User: The target is the Wadjet protein JetD C-terminal domain-containing protein from Microcoleus anatoxicus.

Target sequence: MQQTPLYYWGDLDAQGFEILSQFRGYFPQTRSLFMDRTTFDRFFENDEGSVSHVAVALHLTPEEQAGYDLVKEHNWRLEQEKIPQRYVLERLPALLREE

Starting nanobody: QVQLQESGGGLVQAGGSLRLSCAASGTIGRIDIMGWYRQAPGKEREFVATISRGGTTYYADSVKGRFTISRDNAKNTVYLQMNSLKPEDTAVYYCAVFARIRDLRHIYALYWGQGTQVTVSS

Modelled complex:
């Protein structure tokens, strides 16, 4: 598992980043997909998330931490299903090329 | 574990056709995206085509209209029909599979095949 590239792609909300963090604690090579600010800004439709009271430090990159803080502070959610398949297919080839 | 088995490569004259196949086997979860990349000697691996579970396709500009990607979800197999082949299509073609890990939601793994040689002579 550690030698195979692993990717997390969940909802862009507080719980999504918290789950990514928990998983990364066991599999440090895990990278997030489509949970970046550009994707959020493009498809966010003012959906409300679930309030998070988590106060511990998380296993997130600086970019992921910024996204987490944003969605947690505002209680926002971008559901994975709202990201169009074409957007995914257009960007995934570059990811696959990187290995 | 997971294995990808490519087949269908070979030598063909310019203007000819080949059909590549790649079957995924082993302890693999739901396969969301399958695709093909290629690498010519001395060049970086480049994108050729991908197909989603639902059948949505995306192609590199250099192969649009000549290559067709398809998949058989029941067999976990992806195909690349290559028509009107050109010498510049000569490369090792790699199957790529982006799949959910069995019984884990939101966790995906990227798997690569060993490659199959396609040689297009003038």
């Amino acid at each position: 598992m550690q030698q195979t590239p692993l990717y997390y792609w969940g909802d862009l909300d507080a719980q999504g980043f918290e789950i990514l963090s928990q998983f990364r604690g066991y599999f440090p090579q895990t990278r997030s997909l489509f949970m970046d600010r550009t994707t959020f800004d493009r498809f966010f439709e003012n959906d409300e998330g679930s309030v998070s009271h988590v106060a511990v430090a998380l296993h997130l990159t600086p970019e992921e931490q910024a996204g987490y803080d944003l969605v947690k502070e505002h209680n926002w959610r971008l559901e994975q299903e709202k990201i169009p398949q074409r957007y995914v297919l257009e960007r995934l080839p570059a990811l696959l090329r990187e290995e | 574990q997971v294995q990808l088995q490519e087949s269908g490569g070979g030598l063909v004259q310019a203007g000819g056709s080949l059909r590549l196949s790649c079957a995924a086997s082993g302890t693999i979860g739901r396969i969301d995206i399958m695709g093909w990349y290629r690498q010519a000697p001395g060049k970086e691996r480049e994108f050729v085509a991908t197909i989603s579970r639902g059948g949505t396709t995306y192609y590199a500009d250099s192969v649009k209209g000549r290559f067709t990607i398809s998949r058989d979800n029941a067999k976990n197999t992806v195909y690349l029909q290559m028509n009107s082949l050109k010498p510049e299509d000569t490369a090792v073609y790699y199957c790529a599979v982006f799949a959910r890990i069995r019984d884990l939601r939101h966790i995906y793994a990227l798997y690569w095949g060993q490659g199959t040689q396609v040689t297009v002579s003038s």

Reply: Every structure and effect on binding discussed here is a computed prediction, not a measurement.

User: The first trial is p.Ser52Arg/p.Tyr108Glu, numbered sequentially along the nanobody. Ser52 hydrogen-bonds to target Gln85 and touches Leu89; Tyr108 hydrogen-bonds to target Gln80, pairs backbones with Tyr7 and touches Trp9. Is this a downgrade from the parent?

Reply: Yes, a predicted downgrade. Both side-chain hydrogen bonds disappear while the other contacts persist, which may explain it, though neither mutation is isolated.

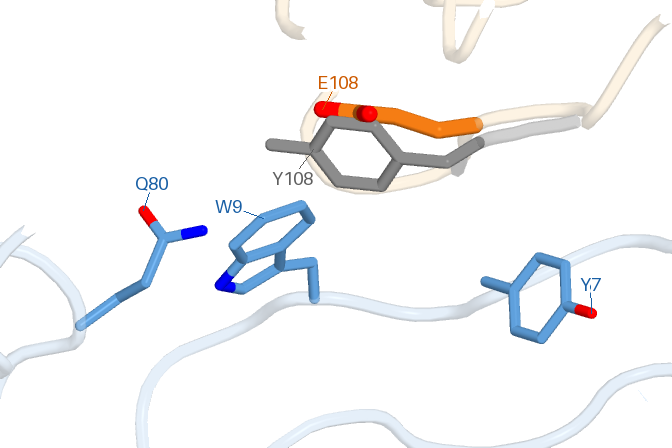
Close-up of p.Tyr108Glu with target Tyr7, Trp9 and Gln80 (old side chain gray, new orange, target blue). Throughout, dashed lines are the polar contacts of just the one model drawn; a bond that most other predictions lack is treated as absent in the text.

User: Phe98, in CDR3, rests against target Tyr7 and Leu33. Tell me if p.Phe98Pro compromises binding.

Reply: Yes, predicted binding is severely compromised, with no reliable placement on the target. Proline probably underfills this hydrophobic spot and may distort the backbone.

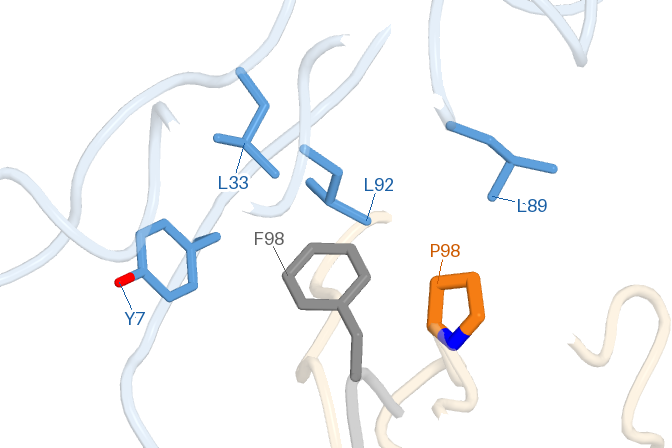
p.Phe98Pro with target Tyr7, Leu33, Leu89 and Leu92.

User: Ile33, in CDR1, contacts target Leu89 and Leu92, and Ile107 contacts Tyr8 and Phe23. Binder Ala96 has no steady partner, and Tyr111 grazes target Thr4. Is p.Ile33Ser/p.Ala96Gly/p.Ile107Arg/p.Tyr111Phe a stronger or weaker binder?

Reply: Much weaker, by prediction, and its position becomes uncertain. Polar replacements for the isoleucines plausibly spoil hydrophobic packing, but individual effects are unresolved.

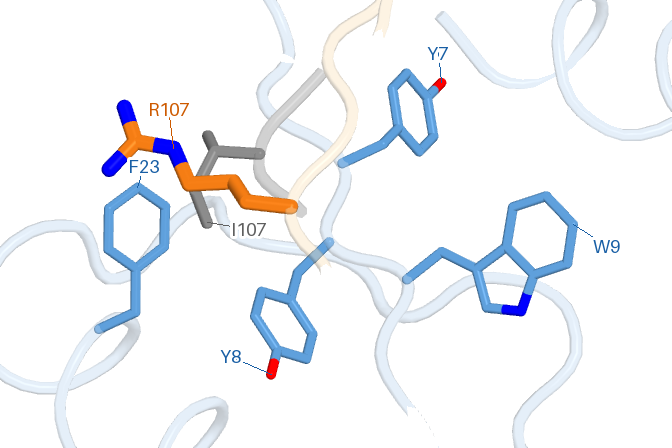
p.Ile107Arg with target Tyr7, Tyr8, Trp9 and Phe23.

User: His106 lies against target Tyr8, Trp9 and Gly10, bonding to Trp9's backbone through both its backbone and side chain. How does p.His106Asp affect recognition?

Reply: Predicted recognition improves, making this the parent. Asp106 keeps the packing and backbone pairing but loses the side-chain bond, so the contacts don't explain the gain.

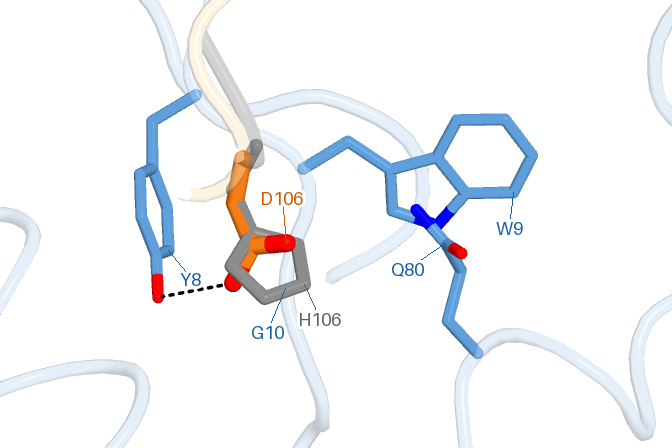
p.His106Asp with target Tyr8, Trp9, Gly10 and Gln80.

User: Should p.Asp106Lys, at that same spot on target Tyr8, Trp9 and Gly10, be considered a downgrade?

Reply: Yes, the prediction is a downgrade. Lysine keeps those contacts. Elsewhere, binder Thr50 reaches target Leu89, while Thr56 leaves it and Phe98 leaves Leu92. The cause is unclear.

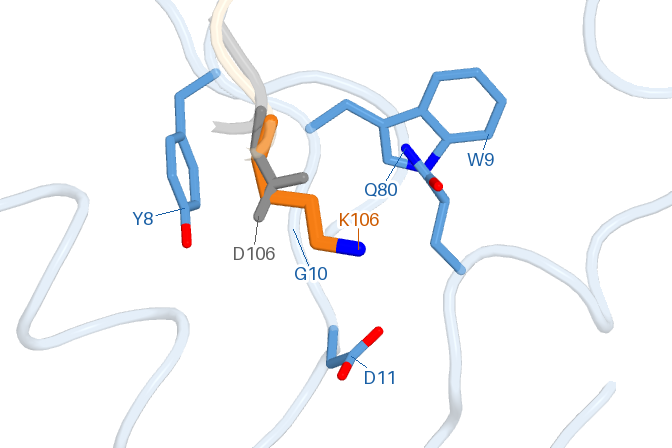
p.Asp106Lys with target Tyr8, Trp9, Gly10, Asp11 and Gln80.

User: In CDR2, Ser52 and Thr56 both hydrogen-bond to target Gln85 and touch Leu89. Ile33 meets target Leu89 and Leu92, and Ile107 meets Tyr8 and Phe23. Does p.Ile33Leu/p.Ser52Gln/p.Thr56Ser/p.Ile107Asn compromise binding?

Reply: Yes, badly in the prediction, which finds no convincing complex. Polar asparagine seems ill suited to those aromatic rings, although any of these mutations could contribute.

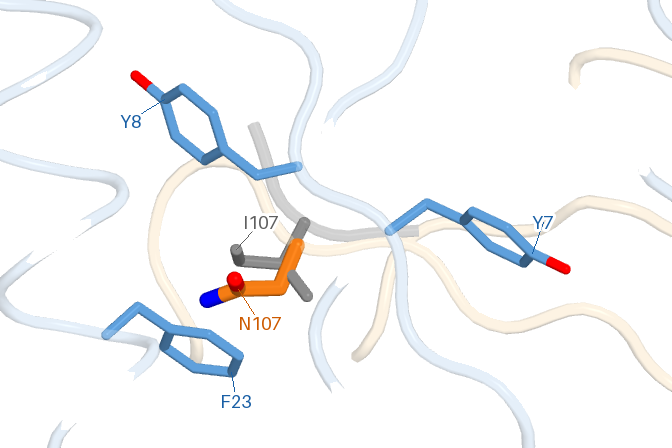
p.Ile107Asn, overlaid on the parent's pose, with target Tyr7, Tyr8 and Phe23.

User: Tyr58 contacts target Leu89 and Glu90, and Leu104 contacts Phe23. Tyr108 engages target Tyr7, Trp9 and Gln80; Leu110 pairs backbones with Pro5 and touches Leu96 and Glu99. Is p.Tyr58His/p.Leu104Asp/p.Tyr108Ala/p.Leu110Ser stronger or weaker?

Reply: It is predicted to be far weaker, with no dependable binding mode. Stripping so much hydrophobic surface at once is the likely cause.

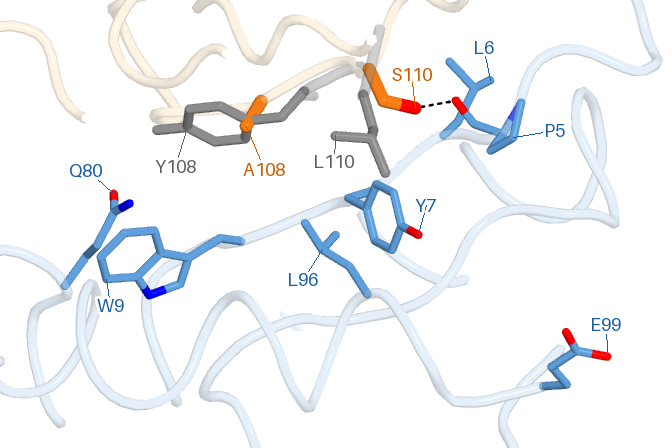
p.Leu110Ser and p.Tyr108Ala with target Pro5, Leu6, Tyr7, Trp9, Gln80, Leu96 and Glu99.

User: What does p.Leu104Ala alone, where leucine touches target Phe23, do to recognition?

Reply: Predicted recognition looks essentially the same, and the parent stays. Alanine makes no lasting contact, suggesting that leucine contributes little here.

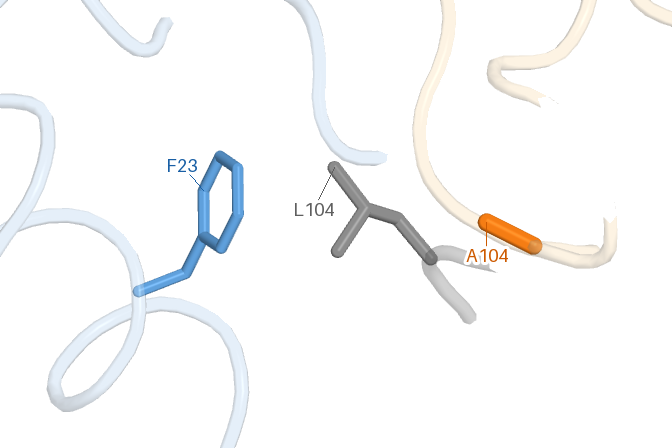
p.Leu104Ala with target Phe23.

User: Tyr58 sits against target Leu89 and Glu90. Would p.Tyr58Phe be a downgrade?

Reply: No, essentially a lateral move in the prediction, and it isn't kept. Phe58 retains both contacts and adds target Pro93, while binder Phe98 loses Leu92. The hydroxyl appears dispensable.

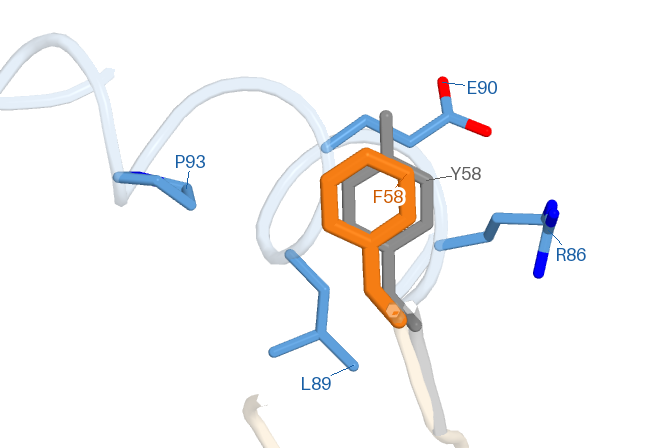
p.Tyr58Phe with target Arg86, Leu89, Glu90 and Pro93.

User: Ser52 and Thr56 still bond to target Gln85 and touch Leu89. Tell me if p.Ser52Asn/p.Thr56Ile compromises binding.

Reply: It doesn't; it strengthens predicted binding and becomes the parent. Asn52 preserves the hydrogen bond and Leu89 contact, while Ile56 nestles against Gln85 and Leu89. Binder Tyr58 gains target Pro93, and Phe98 gains Leu96. Combining a polar partner with a hydrophobic one may suit this helical surface.

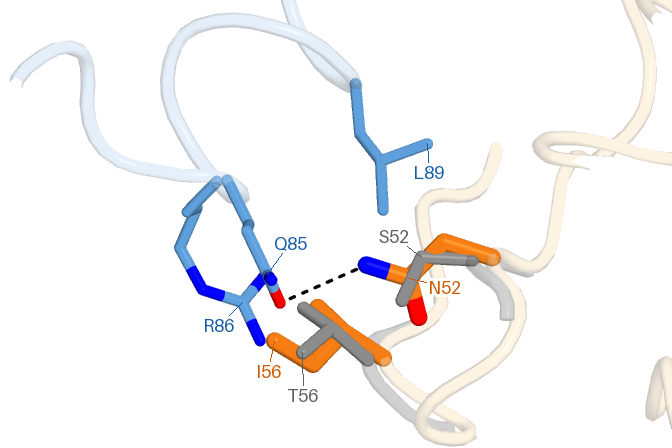
p.Thr56Ile and p.Ser52Asn with target Gln85, Arg86 and Leu89.

User: With Asn52 bonded to target Gln85 and both it and Ile56 against Leu89, is p.Asn52Leu/p.Ile56His stronger or weaker?

Reply: Far weaker, as modelled. Leu52 touches Gln85 and Leu89 without a hydrogen bond; His56 bonds to Gln85 but leaves Leu89. Binder Tyr58, Phe98 and Leu110 lose target Pro93, Leu92 and Pro5, respectively. Swapping the polar and hydrophobic roles apparently unsettles the wider fit.

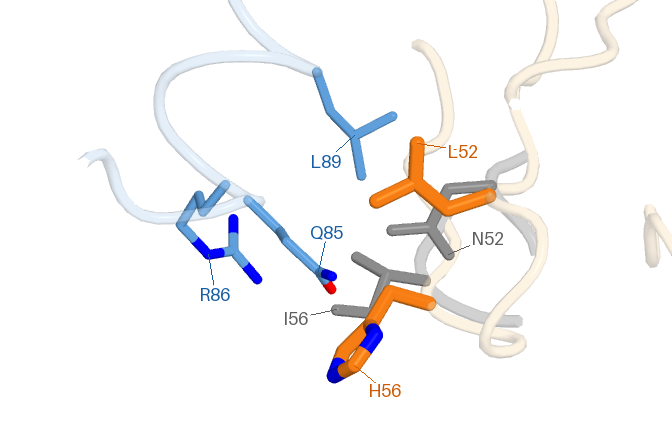
p.Asn52Leu and p.Ile56His with target Gln85, Arg86 and Leu89.

User: Phe98 now contacts target Tyr7, Leu33, Leu92 and Leu96, and Leu104 contacts Phe23. Asp106 lies along target Tyr8, Trp9 and Gly10; Tyr108 engages Tyr7, Trp9 and Gln80. How does p.Phe98Leu/p.Leu104Tyr/p.Asp106Gly/p.Tyr108Trp affect recognition?

Reply: Recognition is predicted to improve, so all these mutations carry forward. Leu98 gives up only Leu33, Tyr104 keeps Phe23, and Gly106 retains just its backbone bond to Trp9. Trp108 trades the Gln80 bond for packing on Leu33 and Leu92. Binder Thr50 gains target Leu89, and Leu110 gains Tyr7. The smaller leucine may make room for tryptophan, though no mutation can be credited alone.

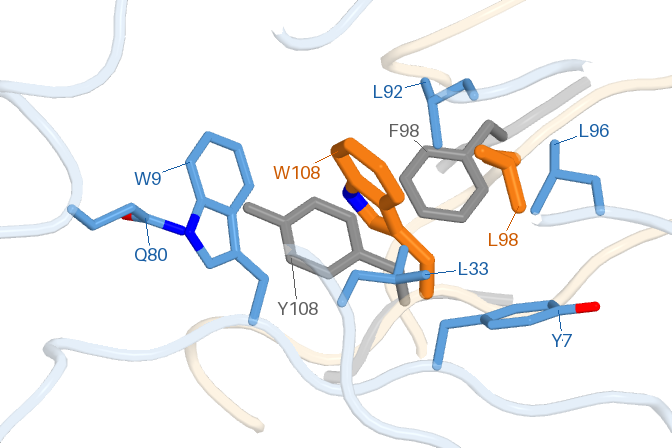
p.Tyr108Trp and p.Phe98Leu with target Tyr7, Trp9, Leu33, Gln80, Leu92 and Leu96.

User: Ile56 touches target Gln85 and Leu89; Leu98 touches Tyr7, Leu92 and Leu96. Is the reversion p.Ile56Thr/p.Leu98Phe a downgrade?

Reply: Yes, a large predicted downgrade. Thr56 has no stable contact, and Phe98 reaches only Leu33. Binder Trp108 loses target Leu33 and Leu92, and Thr57 loses its backbone bond to Arg86. Phenylalanine, tolerated beside Tyr108, may crowd Trp108, though Thr56 could also be responsible.

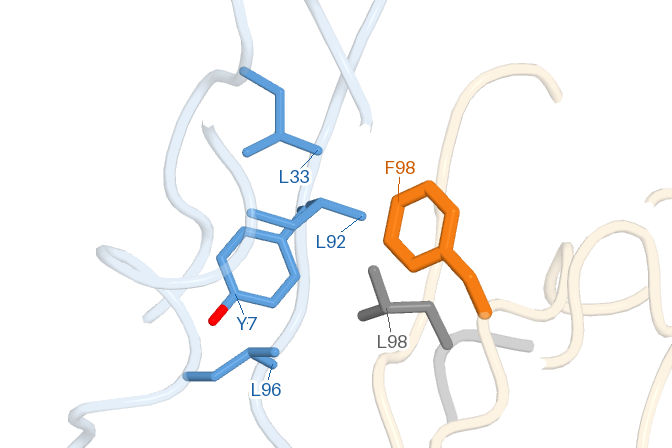
p.Leu98Phe with target Tyr7, Leu33, Leu92 and Leu96.

User: Tyr58 covers target Leu89, Glu90 and Pro93, and Gly106 pairs backbones with Trp9. Does p.Tyr58Phe/p.Gly106Lys compromise binding?

Reply: No, predicted binding is intact but no better, so the parent stands. Existing contacts survive, and Lys106 adds packing on target Tyr8 and Trp9. Lysine's earlier deficit against aspartate may depend on context.

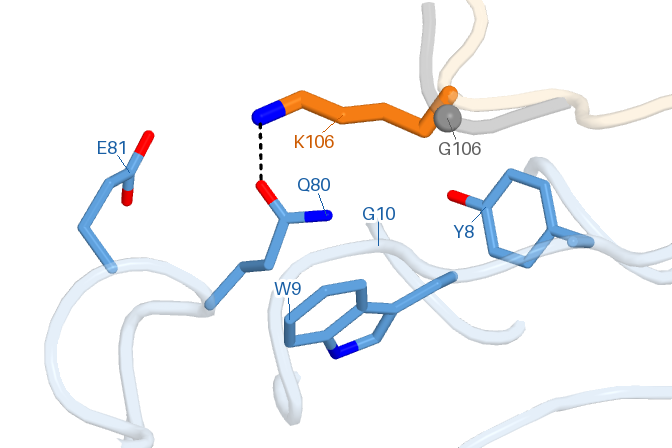
p.Gly106Lys with target Tyr8, Trp9, Gly10, Gln80 and Glu81.

User: Leu110 pairs backbones with target Pro5 and leans on Pro5 and Tyr7. Is p.Leu110Phe stronger or weaker?

Reply: Much weaker in the prediction, with no trustworthy placement. The rigid ring may be too bulky to fit while preserving that pairing.

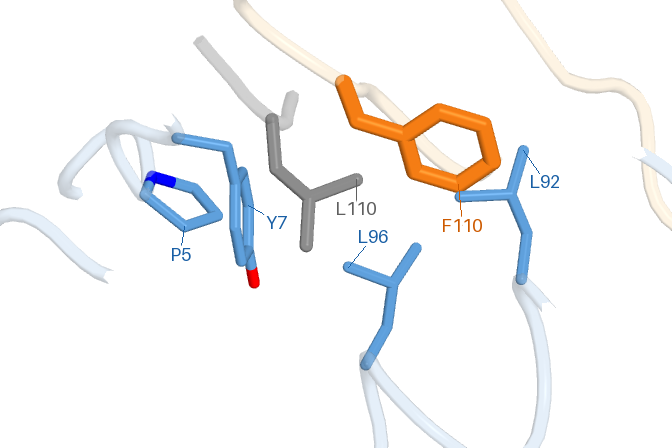
p.Leu110Phe with target Pro5, Tyr7, Leu92 and Leu96.

User: Leu98 sits among target Tyr7, Leu92 and Leu96. What is the effect of p.Leu98Trp on recognition?

Reply: Predicted recognition suffers. Trp98 keeps the leucines but loses Tyr7. Framework Tyr37 and Trp112 reach target Leu96, and binder Asn52 replaces Thr50 against Leu89. The larger ring probably shifts the fit.

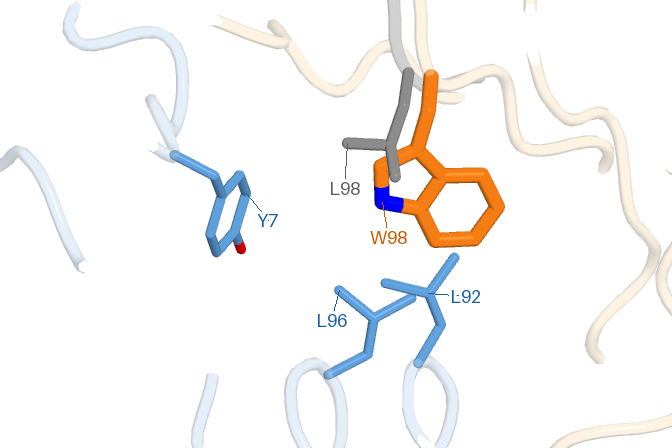
p.Leu98Trp with target Tyr7, Leu92 and Leu96.

User: Thr50, in CDR2, touches target Leu89. Should p.Thr50Asn count as a downgrade?

Reply: No, it is predicted to be a lateral move and isn't adopted. Asn50 keeps that contact and hydrogen-bonds to Leu89's backbone. Binder Asn52 gains Leu89 while Ile56 loses Gln85, so the changes may cancel.

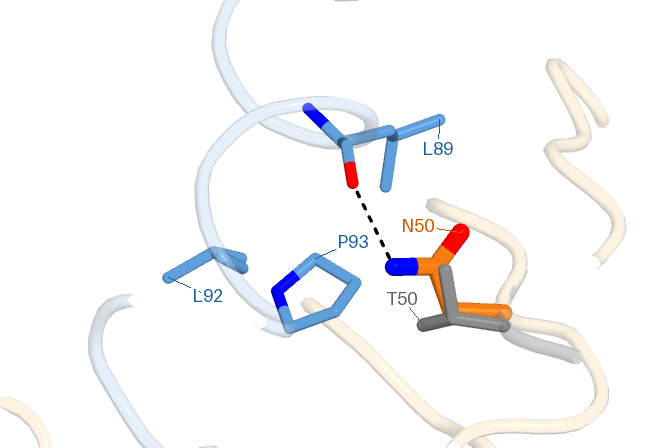
p.Thr50Asn with target Leu89, Leu92 and Pro93.

User: Ile51 only brushes target Leu89, while Leu98 contacts Tyr7, Leu92 and Leu96. Tell me if p.Ile51Thr/p.Leu98Ser compromises binding.

Reply: Yes, predicted binding falls sharply, and no clear complex emerges. Small, polar serine likely leaves the hydrophobic patch unfilled, though Thr51 may contribute.

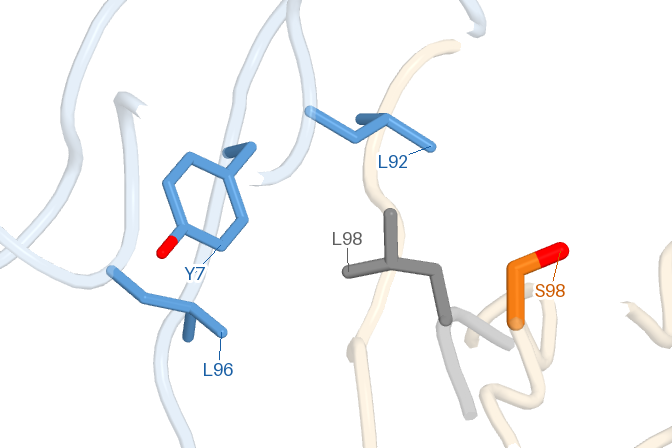
p.Leu98Ser with target Tyr7, Leu92 and Leu96.

User: Is p.Leu98Gly alone, facing the same target residues, stronger or weaker?

Reply: Far weaker, by prediction, again without a settled position. Removing this side chain is enough, probably through lost packing and added backbone flexibility.

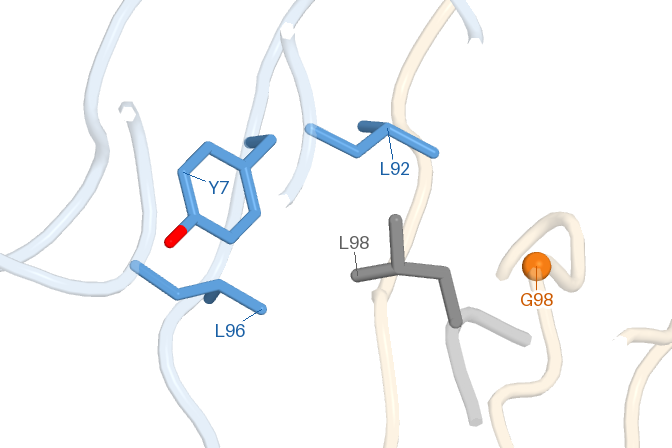
p.Leu98Gly with target Tyr7, Leu92 and Leu96.

User: Which design is best overall?

Reply: The current parent, p.Ser52Asn/p.Thr56Ile/p.Phe98Leu/p.Leu104Tyr/p.His106Gly/p.Tyr108Trp relative to the start. It is predicted to bind far better, with a confidently modelled interface.

Its sequence: QVQLQESGGGLVQAGGSLRLSCAASGTIGRIDIMGWYRQAPGKEREFVATINRGGITYYADSVKGRFTISRDNAKNTVYLQMNSLKPEDTAVYYCAVLARIRDYRGIWALYWGQGTQVTVSS

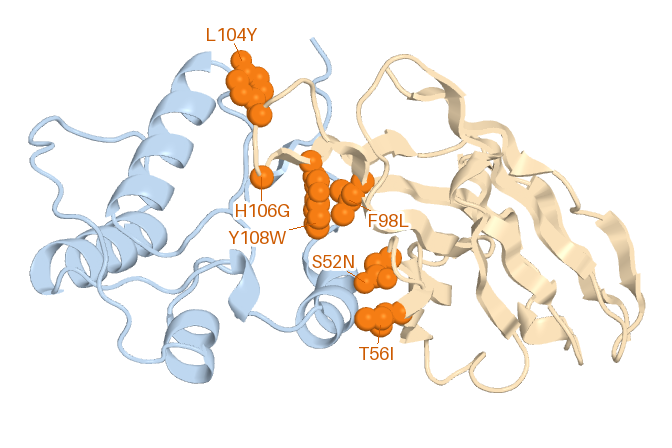
The whole final complex, target pale blue and binder pale orange, with side chains that differ from the start as orange spheres.

User: What does this target want from a binder?

Reply: The predictions favor CDR3 running along the target's strand, with binder positions 106, 108 and 110 pairing backbones with target Trp9, Tyr7 and Pro5. Hydrophobic side chains surround that pairing: Leu98 against target Tyr7, Leu92 and Leu96, Trp108 against Trp9, Leu33 and Leu92, Ile107 against Tyr8 and Phe23, and Leu110 against Pro5 and Tyr7. Binder Arg105 adds a salt bridge to target Asp11, though its value is untested.

On the helical surface, they favor a small polar residue at 52 bonding to target Gln85, with Ile33, Ile56 and an aromatic ring at 58 covering Leu89. Positions 50, 104 and 106 allow some variety.

They disfavor proline or tiny residues at 98, large rings there alongside Trp108, phenylalanine at 110, and swapping the roles of 52 and 56. Polar residues at 107 also look risky, although they appear only alongside other mutations.